The target is a DUF4878 domain-containing protein from an unclassified Colwellia, possibly just one domain of it: MSEKQVATSFFNAIYNEKDIDKAIALSSADFKKEIEKYHTASNVARRLFNMSFDSVSLHTSAKKKQILDNYNIQVTMMIQFTGKRDGNSYKDYKKILLIKNKDQWLVDKLVED

The starting binder is an antibody Fv: VH: EVQLVQSGAEVKKPGASVKVSCKASGYTFTDYIIYWVRQAPGQGLEWIGEIFPSPGDSNFNEKFKSRATLTVDTSTSTAYLELSSLRSEDTAVYYCARIGNEAYWGQGTLVTVSS VL: DIQMTQSPSSLSASVGDRVTITCKASQNIYNELAWFQQKPGKAPKGLIRSASTLLSGVPSRFSGSGSGTDFTLTISSLQPEDFATYYCQQLLSSPITFGQGTKVEIK

This is the structural model for those sequences.
């Protein structure tokens, strides 16, 4: 899966599928530990991301790729969320870091601006 | 092994307060949400609320929000439920639970409120 | 608030029987449902998370199925230690709510 596919699959698992196990499988070991604290996908949305939707469309936007050496690549990516909450439309975004581990892209952390 | 050990049974008069403790061991206390649930005699389960030990924020069932306080002491890995303005219908077994990939429940604390 | 309705409220069964308990949510809860067992005088014991994922140490005769609003706990061959009350729990939103329980009794 590409870094874009991993990013969109991760947030789709949290927001539209409510499948915390799928989100964990797309996460690095460190980010898995963070997600597990919240028990459910709904808690991850409310407490870790502090951002809730009844349903949401995901769009990837600006990304910055950084090649650290032959085997260490990371990508910072902006994900735009367009969706509804209590019948009202909202637009929001999150910035995340993805790392490549053993030819697999994984979500590693939430990036603060 | 993960354990949640609760304080002993309490007998209270109406209008009093009770504070139930839940000491956690066998895992990193600050890593998991603690749920509080009660069960009146012969009745089903009722969720009181939850606390995330770090940073310590809590969320409550509206039924209890005005009377319940959830706190933690991270230095002793202990969670607390305080319920004030007790009534006879608050007579129940009170449970703490850590729920995640595995579920662990405390042994329960009987609180009896007698008029 | 999300209401959870279990069916039946009680049942009588013999050792070796296949037992099926249902749980219906008042709105879509996806797979954010847990099942647990409680024996008299004991704390609840977790069985299933995420509607169908068996917890560690739980016998394989227990299984969970369903998504959305309709969920089922199945015991494929009832054992003497399975006589207890079973609860479902939704974890989608606050307040966290439970089914009213299903008591499984020996026939």
């Amino acid at each position: 899966m590409s870094e874009k596919q991993v990013a969109t699959s991760f947030f789709n698992a949290i927001y539209n599928e409510k499948d915390i196990d799928k989100a964990i499988a797309l996460s690095s070991a460190d980010f898995k530990k963070e997600i597990e604290k919240y028990h459910t996908a709904s808690n991850v949305a409310r407490r870790l991301f502090n951002m809730s939707f009844d349903s949401v469309s995901l769009h990837t936007s600006a990304k910055k790729k950084q090649i650290l050496d032959n085997y260490n690549i990371q990508v910072t990516m902006m994900i735009q969320f367009t969706g509804k909450r209590d019948g009202n439309s909202y637009k929001d975004y999150k910035k995340i870091l993805l790392i490549k581990n053993k030819d697999q892209w994984l979500v590693d952390k939430l990036v603060e601006d | 092994e993960v354990q949640l050990v609760q304080s002993g049974a309490e007998v209270k008069k109406p209008g009093a307060s009770v504070k139930v403790s839940c000491k956690a061991s066998g895992y990193t206390f600050t890593d998991y949400i603690i749920y509080w649930v009660r069960q009146a005699p012969g009745q089903g389960l009722e969720w009181i609320g939850e606390i995330f030990p770090s940073p310590g924020d809590s969320n409550f069932n509206e039924k209890f929000k005005s009377r319940a306080t959830l706190t933690v002491d991270t230095s002793t890995s202990t969670a607390y439920l305080e319920l004030s303005s007790l009534r006879s219908e608050d007579t129940a077994v009170y449970y703490c639970a850590r729920i995640g990939n595995e579920a662990y429940w405390g042994q329960g604390t009987l609180v009896t409120v007698s008029s | 608030d999300i209401q959870m309705t279990q069916s039946p409220s009680s049942l009588s069964a013999s050792v070796g029987d296949r037992v099926t308990i249902t749980c219906k949510a008042s709105q879509n809860i996806y797979n954010e449902l847990a099942w647990f067992q409680q024996k008299p005088g004991k704390a609840p014991k977790g069985l299933i998370r995420s509607a169908s994922t068996l917890l560690s140490g739980v016998p394989s005769r227990f299984s969970g199925s369903g998504s959305g609003t309709d969920f089922t706990l199945t015991i494929s061959s009832l054992q003497p230690e399975d006589f207890a009350t079973y609860y479902c729990q939704q974890l989608l939103s606050s307040p966290i709510t439970f089914g009213q329980g299903t008591k499984v009794e020996i026939k």

The site spans helices and loops, with Tyr38, His39 and Thr40 among basic residues (Lys18, Lys37, Arg46, Arg47) and acidic ones (Asp21, Glu36). Target residues carry no prefix, while H: and L: mark the antibody's heavy and light chains, each numbered sequentially. All structures and outcomes here are computed, and none has been confirmed by experiment. Each mutant is compared with the parent sequence, the best design so far, which changes only where stated.

What does L:Ser50Asp do in CDR-L2, where the serine just brushes Asp21?

Prediction: Computed binding is greatly reduced, and the complex has no reliable pose. Repulsion between the new carboxylate and Asp21 is a likely cause.

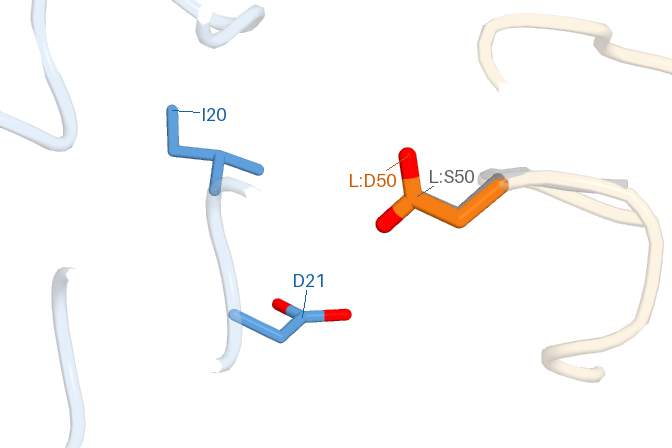
L:Ser50Asp laid onto the earlier pose near Ile20 and Asp21, with the old side chain gray, the new one orange and target residues blue. In every panel, a dashed line is a polar contact in that particular model; the text counts only contacts that most of the models share.

How does L:Ser50Met fare at the same spot beside Asp21?

Prediction: The mutant is expected to bind more tightly and becomes the parent sequence. Methionine lightly touches the stretch from Lys18 to Asp21, perhaps benefiting from longer reach without added charge.

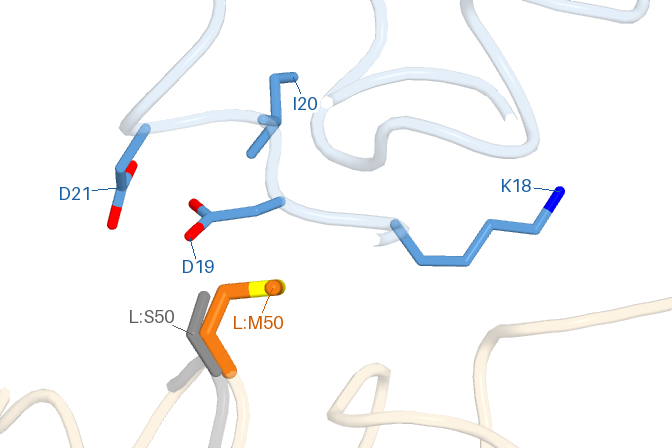
L:Ser50Met with Lys18, Asp19, Ile20 and Asp21.

What happens with H:Asp57Tyr + L:Leu92Tyr? The CDR-H2 aspartate grazes Arg47, while the CDR-L3 leucine rests against Lys18 and hydrogen-bonds to Arg46 through its backbone.

Prediction: Modelled binding is much weaker, with no dependable pose. Either bulky ring might crowd the interface, but their effects cannot be separated.

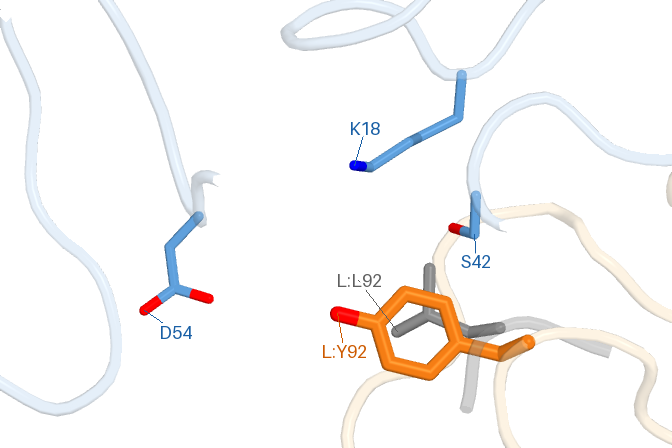
L:Leu92Tyr with Lys18, Ser42 and Asp54.

What comes of H:Asn59Asp, at a CDR-H2 position in faint contact with Arg47?

Prediction: Computed binding is essentially unchanged. The aspartate also only grazes Arg47, apparently too loosely for the opposite charges to matter.

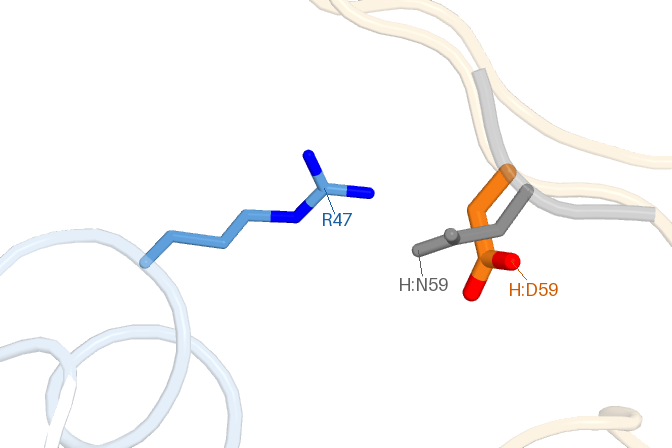
H:Asn59Asp with Arg47.

How about L:Tyr30Leu + L:Thr53Ile? The CDR-L1 tyrosine lies against Lys18, and the CDR-L2 threonine just reaches Asp21.

Prediction: This mutant is expected to bind far more weakly and cannot be placed with confidence. Losing the ring against the lysine's hydrocarbon stem could be responsible, as could putting a nonpolar group beside Asp21.

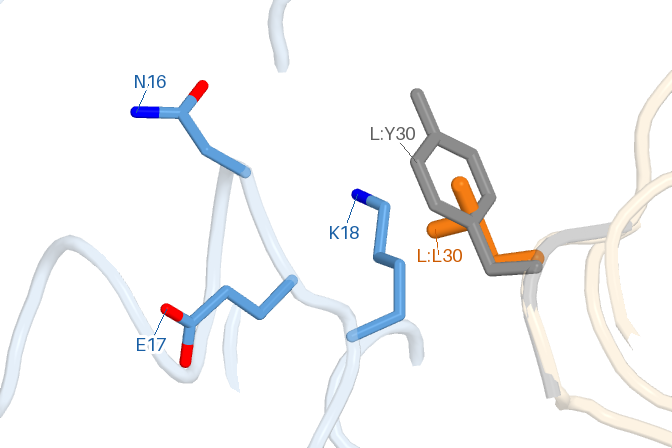
L:Tyr30Leu laid onto the earlier pose, with Asn16, Glu17 and Lys18.

What does H:Asn101Leu do in CDR-H3, where the asparagine makes only glancing contact with Glu36?

Prediction: Modelled binding is improved, and the leucine joins the parent sequence. It nestles against Ile20, Ile24 and Glu36, while its backbone hydrogen-bonds to those of Glu36 and Tyr38. Covering the two isoleucines probably anchors the loop where these bonds can form. Elsewhere, H:Tyr32 meets Lys37 and L:Asn31 bonds to the Lys18 backbone, though some packing against Tyr38 and Lys18 is lost.

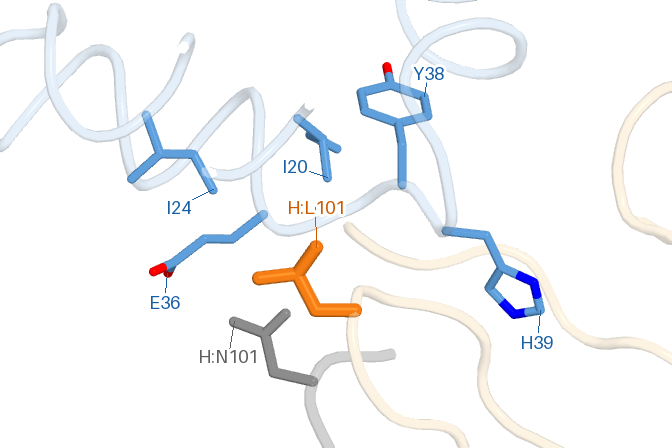
H:Asn101Leu with Ile20, Ile24, Glu36, Tyr38 and His39.

What follows from the reversal L:Met50Ser, now that the methionine leans on Asp19?

Prediction: Computed binding holds about level, and the parent sequence keeps methionine. Serine skims Ile20 and Asp21, and H:Leu101 loses touch with Ile24. Methionine may matter less once the CDR-H3 leucine is present.

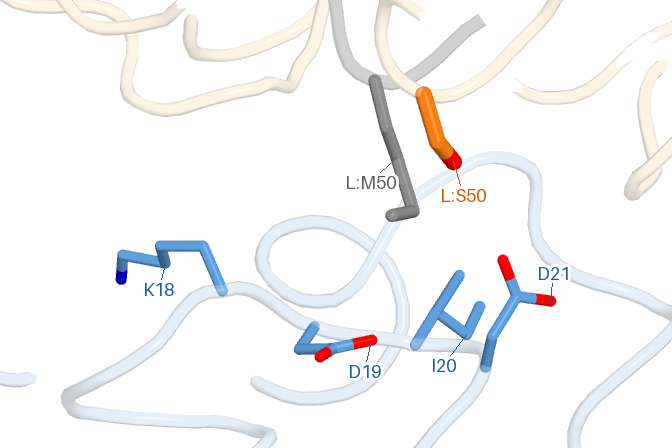
L:Met50Ser with Lys18, Asp19, Ile20 and Asp21.

How does H:Asp31Asn + H:Tyr32His fare? Both CDR-H1 residues press against Lys37, and the aspartate forms a salt bridge with it.

Prediction: Modelled binding is sharply reduced, leaving no trustworthy pose. The pair removes a negative charge and shrinks an aromatic ring beside the lysine, and either loss could be to blame.

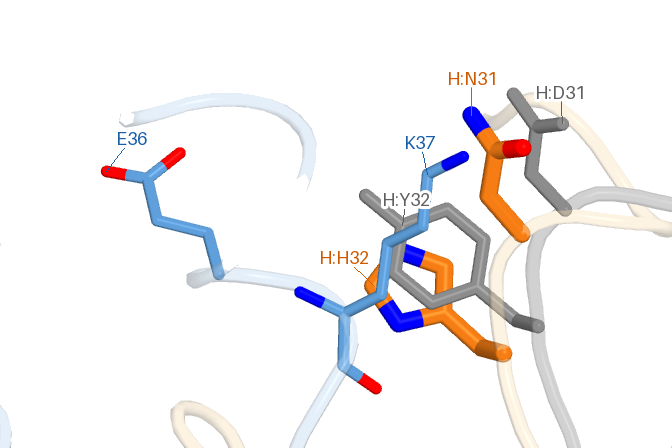
H:Asp31Asn + H:Tyr32His laid onto the earlier pose, with Glu36 and Lys37.

What is the effect of L:Glu32Asp? This CDR-L1 glutamate sits against Thr40 and Ser42, hydrogen-bonding to both and to the backbone of Ala41 and Ser42.

Prediction: Much weaker binding is expected, and the pose is uncertain. Aspartate keeps the charge but is one carbon shorter, so it probably cannot reach the same partners. Hydrogen bonds tolerate little change in distance, which makes even a conservative replacement risky.

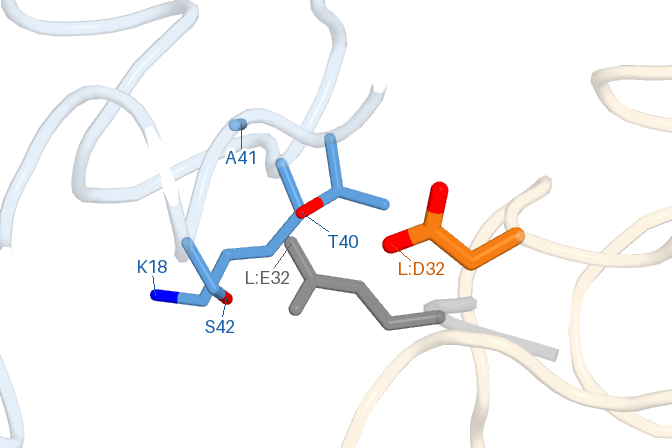
L:Glu32Asp with Lys18, Thr40, Ala41 and Ser42.

What about L:Asn31Glu next door, where the asparagine hydrogen-bonds to the Lys18 backbone?

Prediction: Computed binding is reduced. Glutamate finds no lasting contact, and although some packing returns elsewhere, H:Leu101 loses Ile20 and its backbone bond to Glu36. A carboxylate cannot donate a hydrogen bond to a backbone carbonyl as an amide can, and nearby Glu17 may repel it.

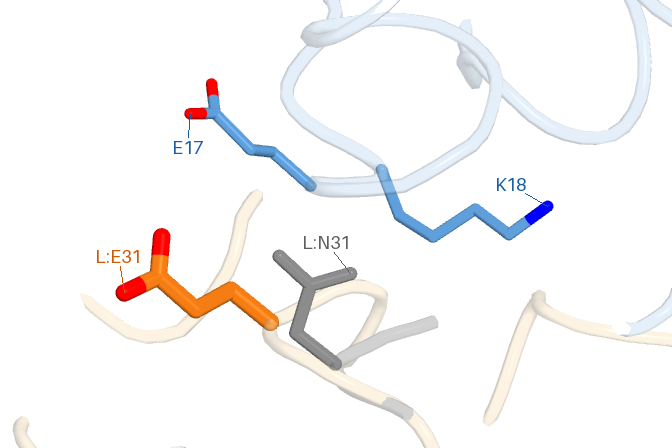
L:Asn31Glu with Glu17 and Lys18.

How does H:Asn59Thr compare, replacing the asparagine that lightly touches Arg47?

Prediction: There is no clear change in modelled binding. Threonine's contact with Arg47 is just as slight, which, together with the aspartate result, suggests a peripheral position.

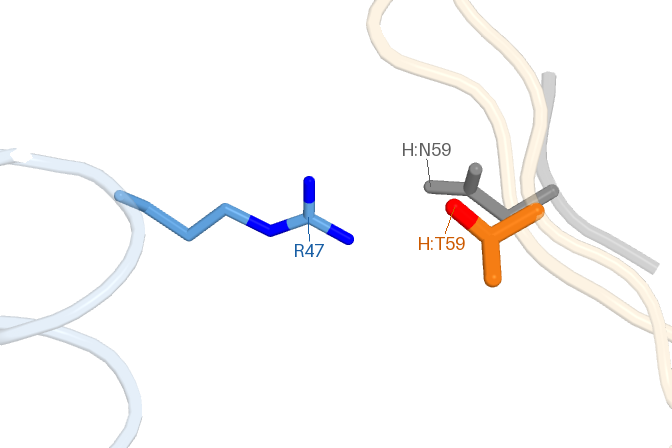
H:Asn59Thr with Arg47.

What happens when L:Asn31Gln replaces the asparagine bonded to the Lys18 backbone?

Prediction: Computed binding is stronger, and glutamine is carried forward. It hydrogen-bonds to the backbones of both Glu17 and Lys18, while L:Met50 settles against Ile20. Glutamine is about as long as glutamate, so their contrasting outcomes point to the value of a neutral hydrogen-bond donor.

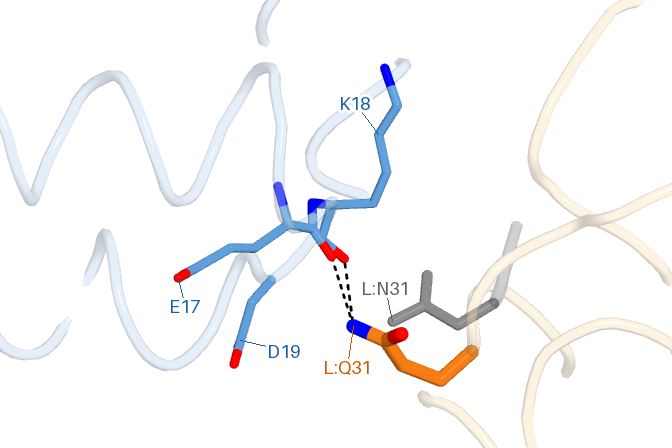
L:Asn31Gln with Glu17, Lys18 and Asp19.

What does L:Leu91Gln + L:Leu92Phe do in CDR-L3? The first leucine contacts His39 and Thr40 and the second Lys18, and their backbones bond to Thr40 and Arg46, respectively.

Prediction: The mutant is expected to bind more tightly, and both replacements enter the parent sequence. The new residues keep the same partners, while L:Gln31 loses its bond to Glu17. These contacts do not explain the gain, and neither replacement can be credited alone.

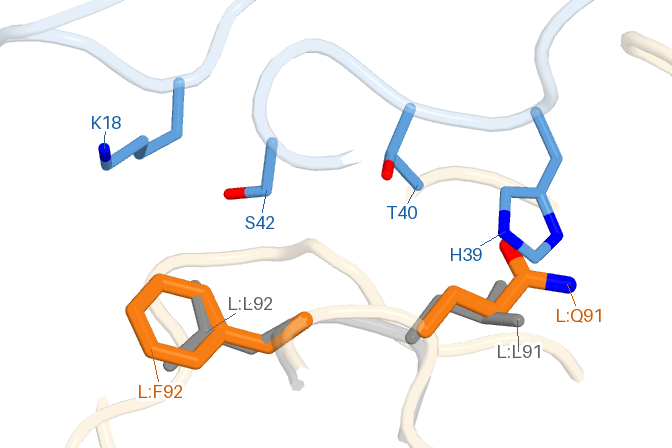
L:Leu91Gln + L:Leu92Phe with Lys18, His39, Thr40 and Ser42.

What comes of L:Ser93Leu, at a CDR-L3 serine that just brushes Arg46?

Prediction: Modelled binding stays about the same. Leucine also only skims Arg46, so its extra bulk seems to go unused. The bond from L:Gln31 to Glu17 returns without evident benefit.

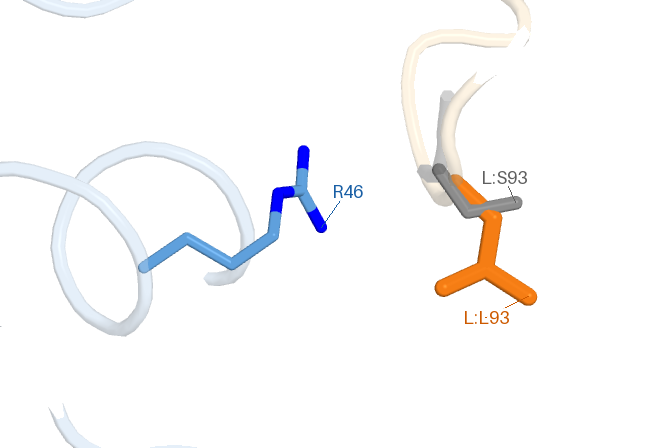
L:Ser93Leu with Arg46.

How does H:Ser54Pro + L:Pro95Lys fare, at CDR-H2 and CDR-L3 positions with no consistent target contact?

Prediction: Computed binding is improved, and this mutant becomes the parent sequence. Neither new residue steadily touches the target, but L:Ser93 gains a backbone hydrogen bond to Arg46 and L:Ser94 rests against that arginine. Proline restricts backbone shape, so adding one or removing one may reposition a loop, though which replacement matters is unresolved.

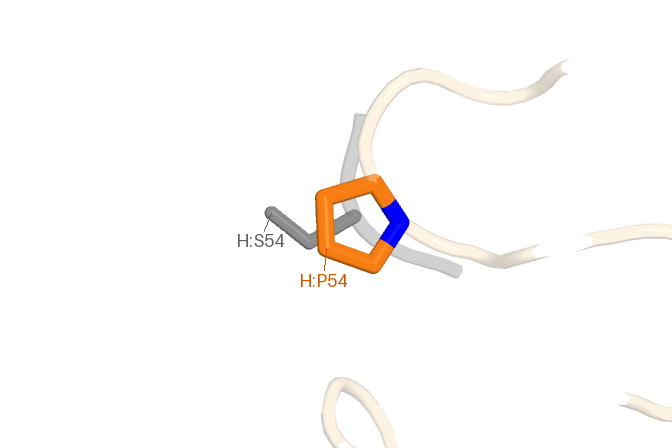
H:Ser54Pro, with no target residue close enough to draw.

What is the effect of L:Phe92Ala, where the ring lies against Lys18 and the backbone bonds to Arg46?

Prediction: Modelled binding is practically unchanged, and phenylalanine stays. Alanine gives up the Lys18 contact but keeps the backbone bond, suggesting that the ring contributes little in this setting.

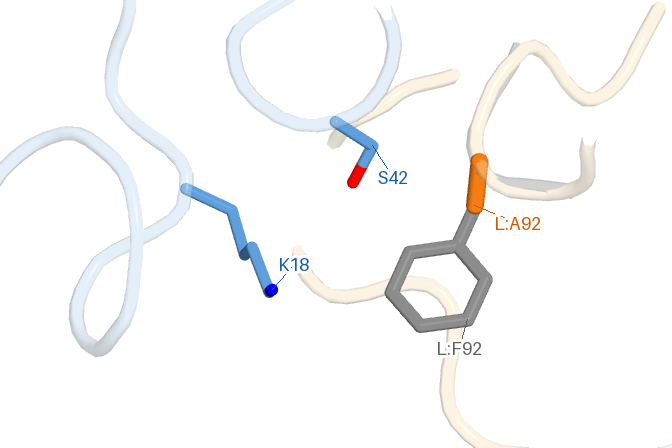
L:Phe92Ala with Lys18 and Ser42.

How does L:Phe92Asn compare, replacing the same partner of Lys18 and Arg46?

Prediction: Computed binding is about the same, so the parent sequence stands. Asparagine trades the Lys18 contact for a hydrogen bond to Ser42. The backbone bond to Arg46 persists and may be this position's main contribution.

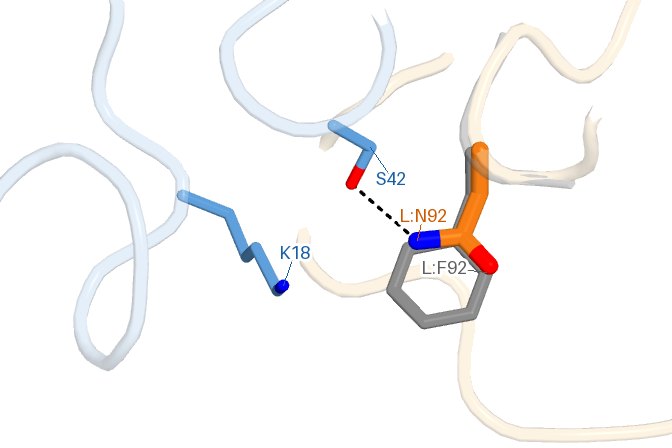
L:Phe92Asn with Lys18 and Ser42.

The best design carries H:Ser54Pro + H:Asn101Leu + L:Asn31Gln + L:Ser50Met + L:Leu91Gln + L:Leu92Phe + L:Pro95Lys. Its interface is modelled with confidence, and it is predicted to bind far more tightly than the starting antibody.

Its sequence is: VH: EVQLVQSGAEVKKPGASVKVSCKASGYTFTDYIIYWVRQAPGQGLEWIGEIFPPPGDSNFNEKFKSRATLTVDTSTSTAYLELSSLRSEDTAVYYCARIGLEAYWGQGTLVTVSS VL: DIQMTQSPSSLSASVGDRVTITCKASQNIYQELAWFQQKPGKAPKGLIRMASTLLSGVPSRFSGSGSGTDFTLTISSLQPEDFATYYCQQQFSSKITFGQGTKVEIK

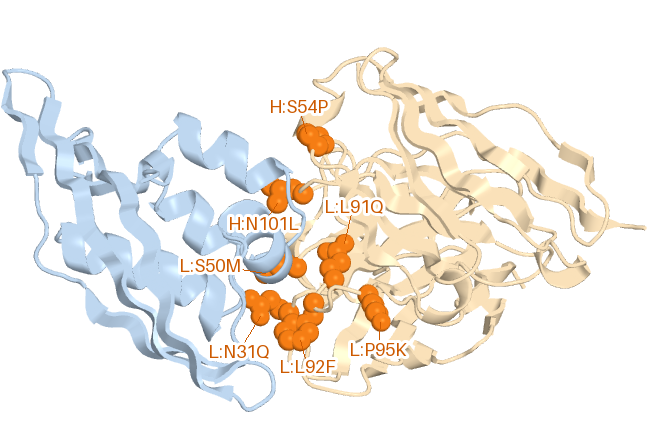
The whole final complex, with the target pale blue, the binder pale orange and side chains that differ from the start as orange spheres.

Against this target, the predictions favor a hydrophobic residue at H:101 to cover Ile20 and Ile24, a full-length glutamate at L:32 to reach Thr40 through Ser42, and a neutral amide, preferably glutamine, at L:31 for the Lys18 backbone. They also support keeping H:Asp31 and H:Tyr32 against Lys37 and L:Tyr30 against Lys18, although that evidence comes from paired replacements. The salt bridges from H:Glu50 to Arg47 and from L:Arg49 to Asp21 appear in both the starting and final models but are untested.

CDR-L3 seems to hold Arg46 largely through its backbone, with phenylalanine, alanine and asparagine all tolerated at L:92. There is latitude at H:59 and L:93 too, and L:50 accepts methionine or serine once H:Leu101 is present. The predictions argue against shortening L:Glu32, changing both Lys37 partners together, combining tyrosines at H:57 and L:92, or placing an acid at L:31 or L:50, beside the target's acidic stretch from Glu17 to Asp21.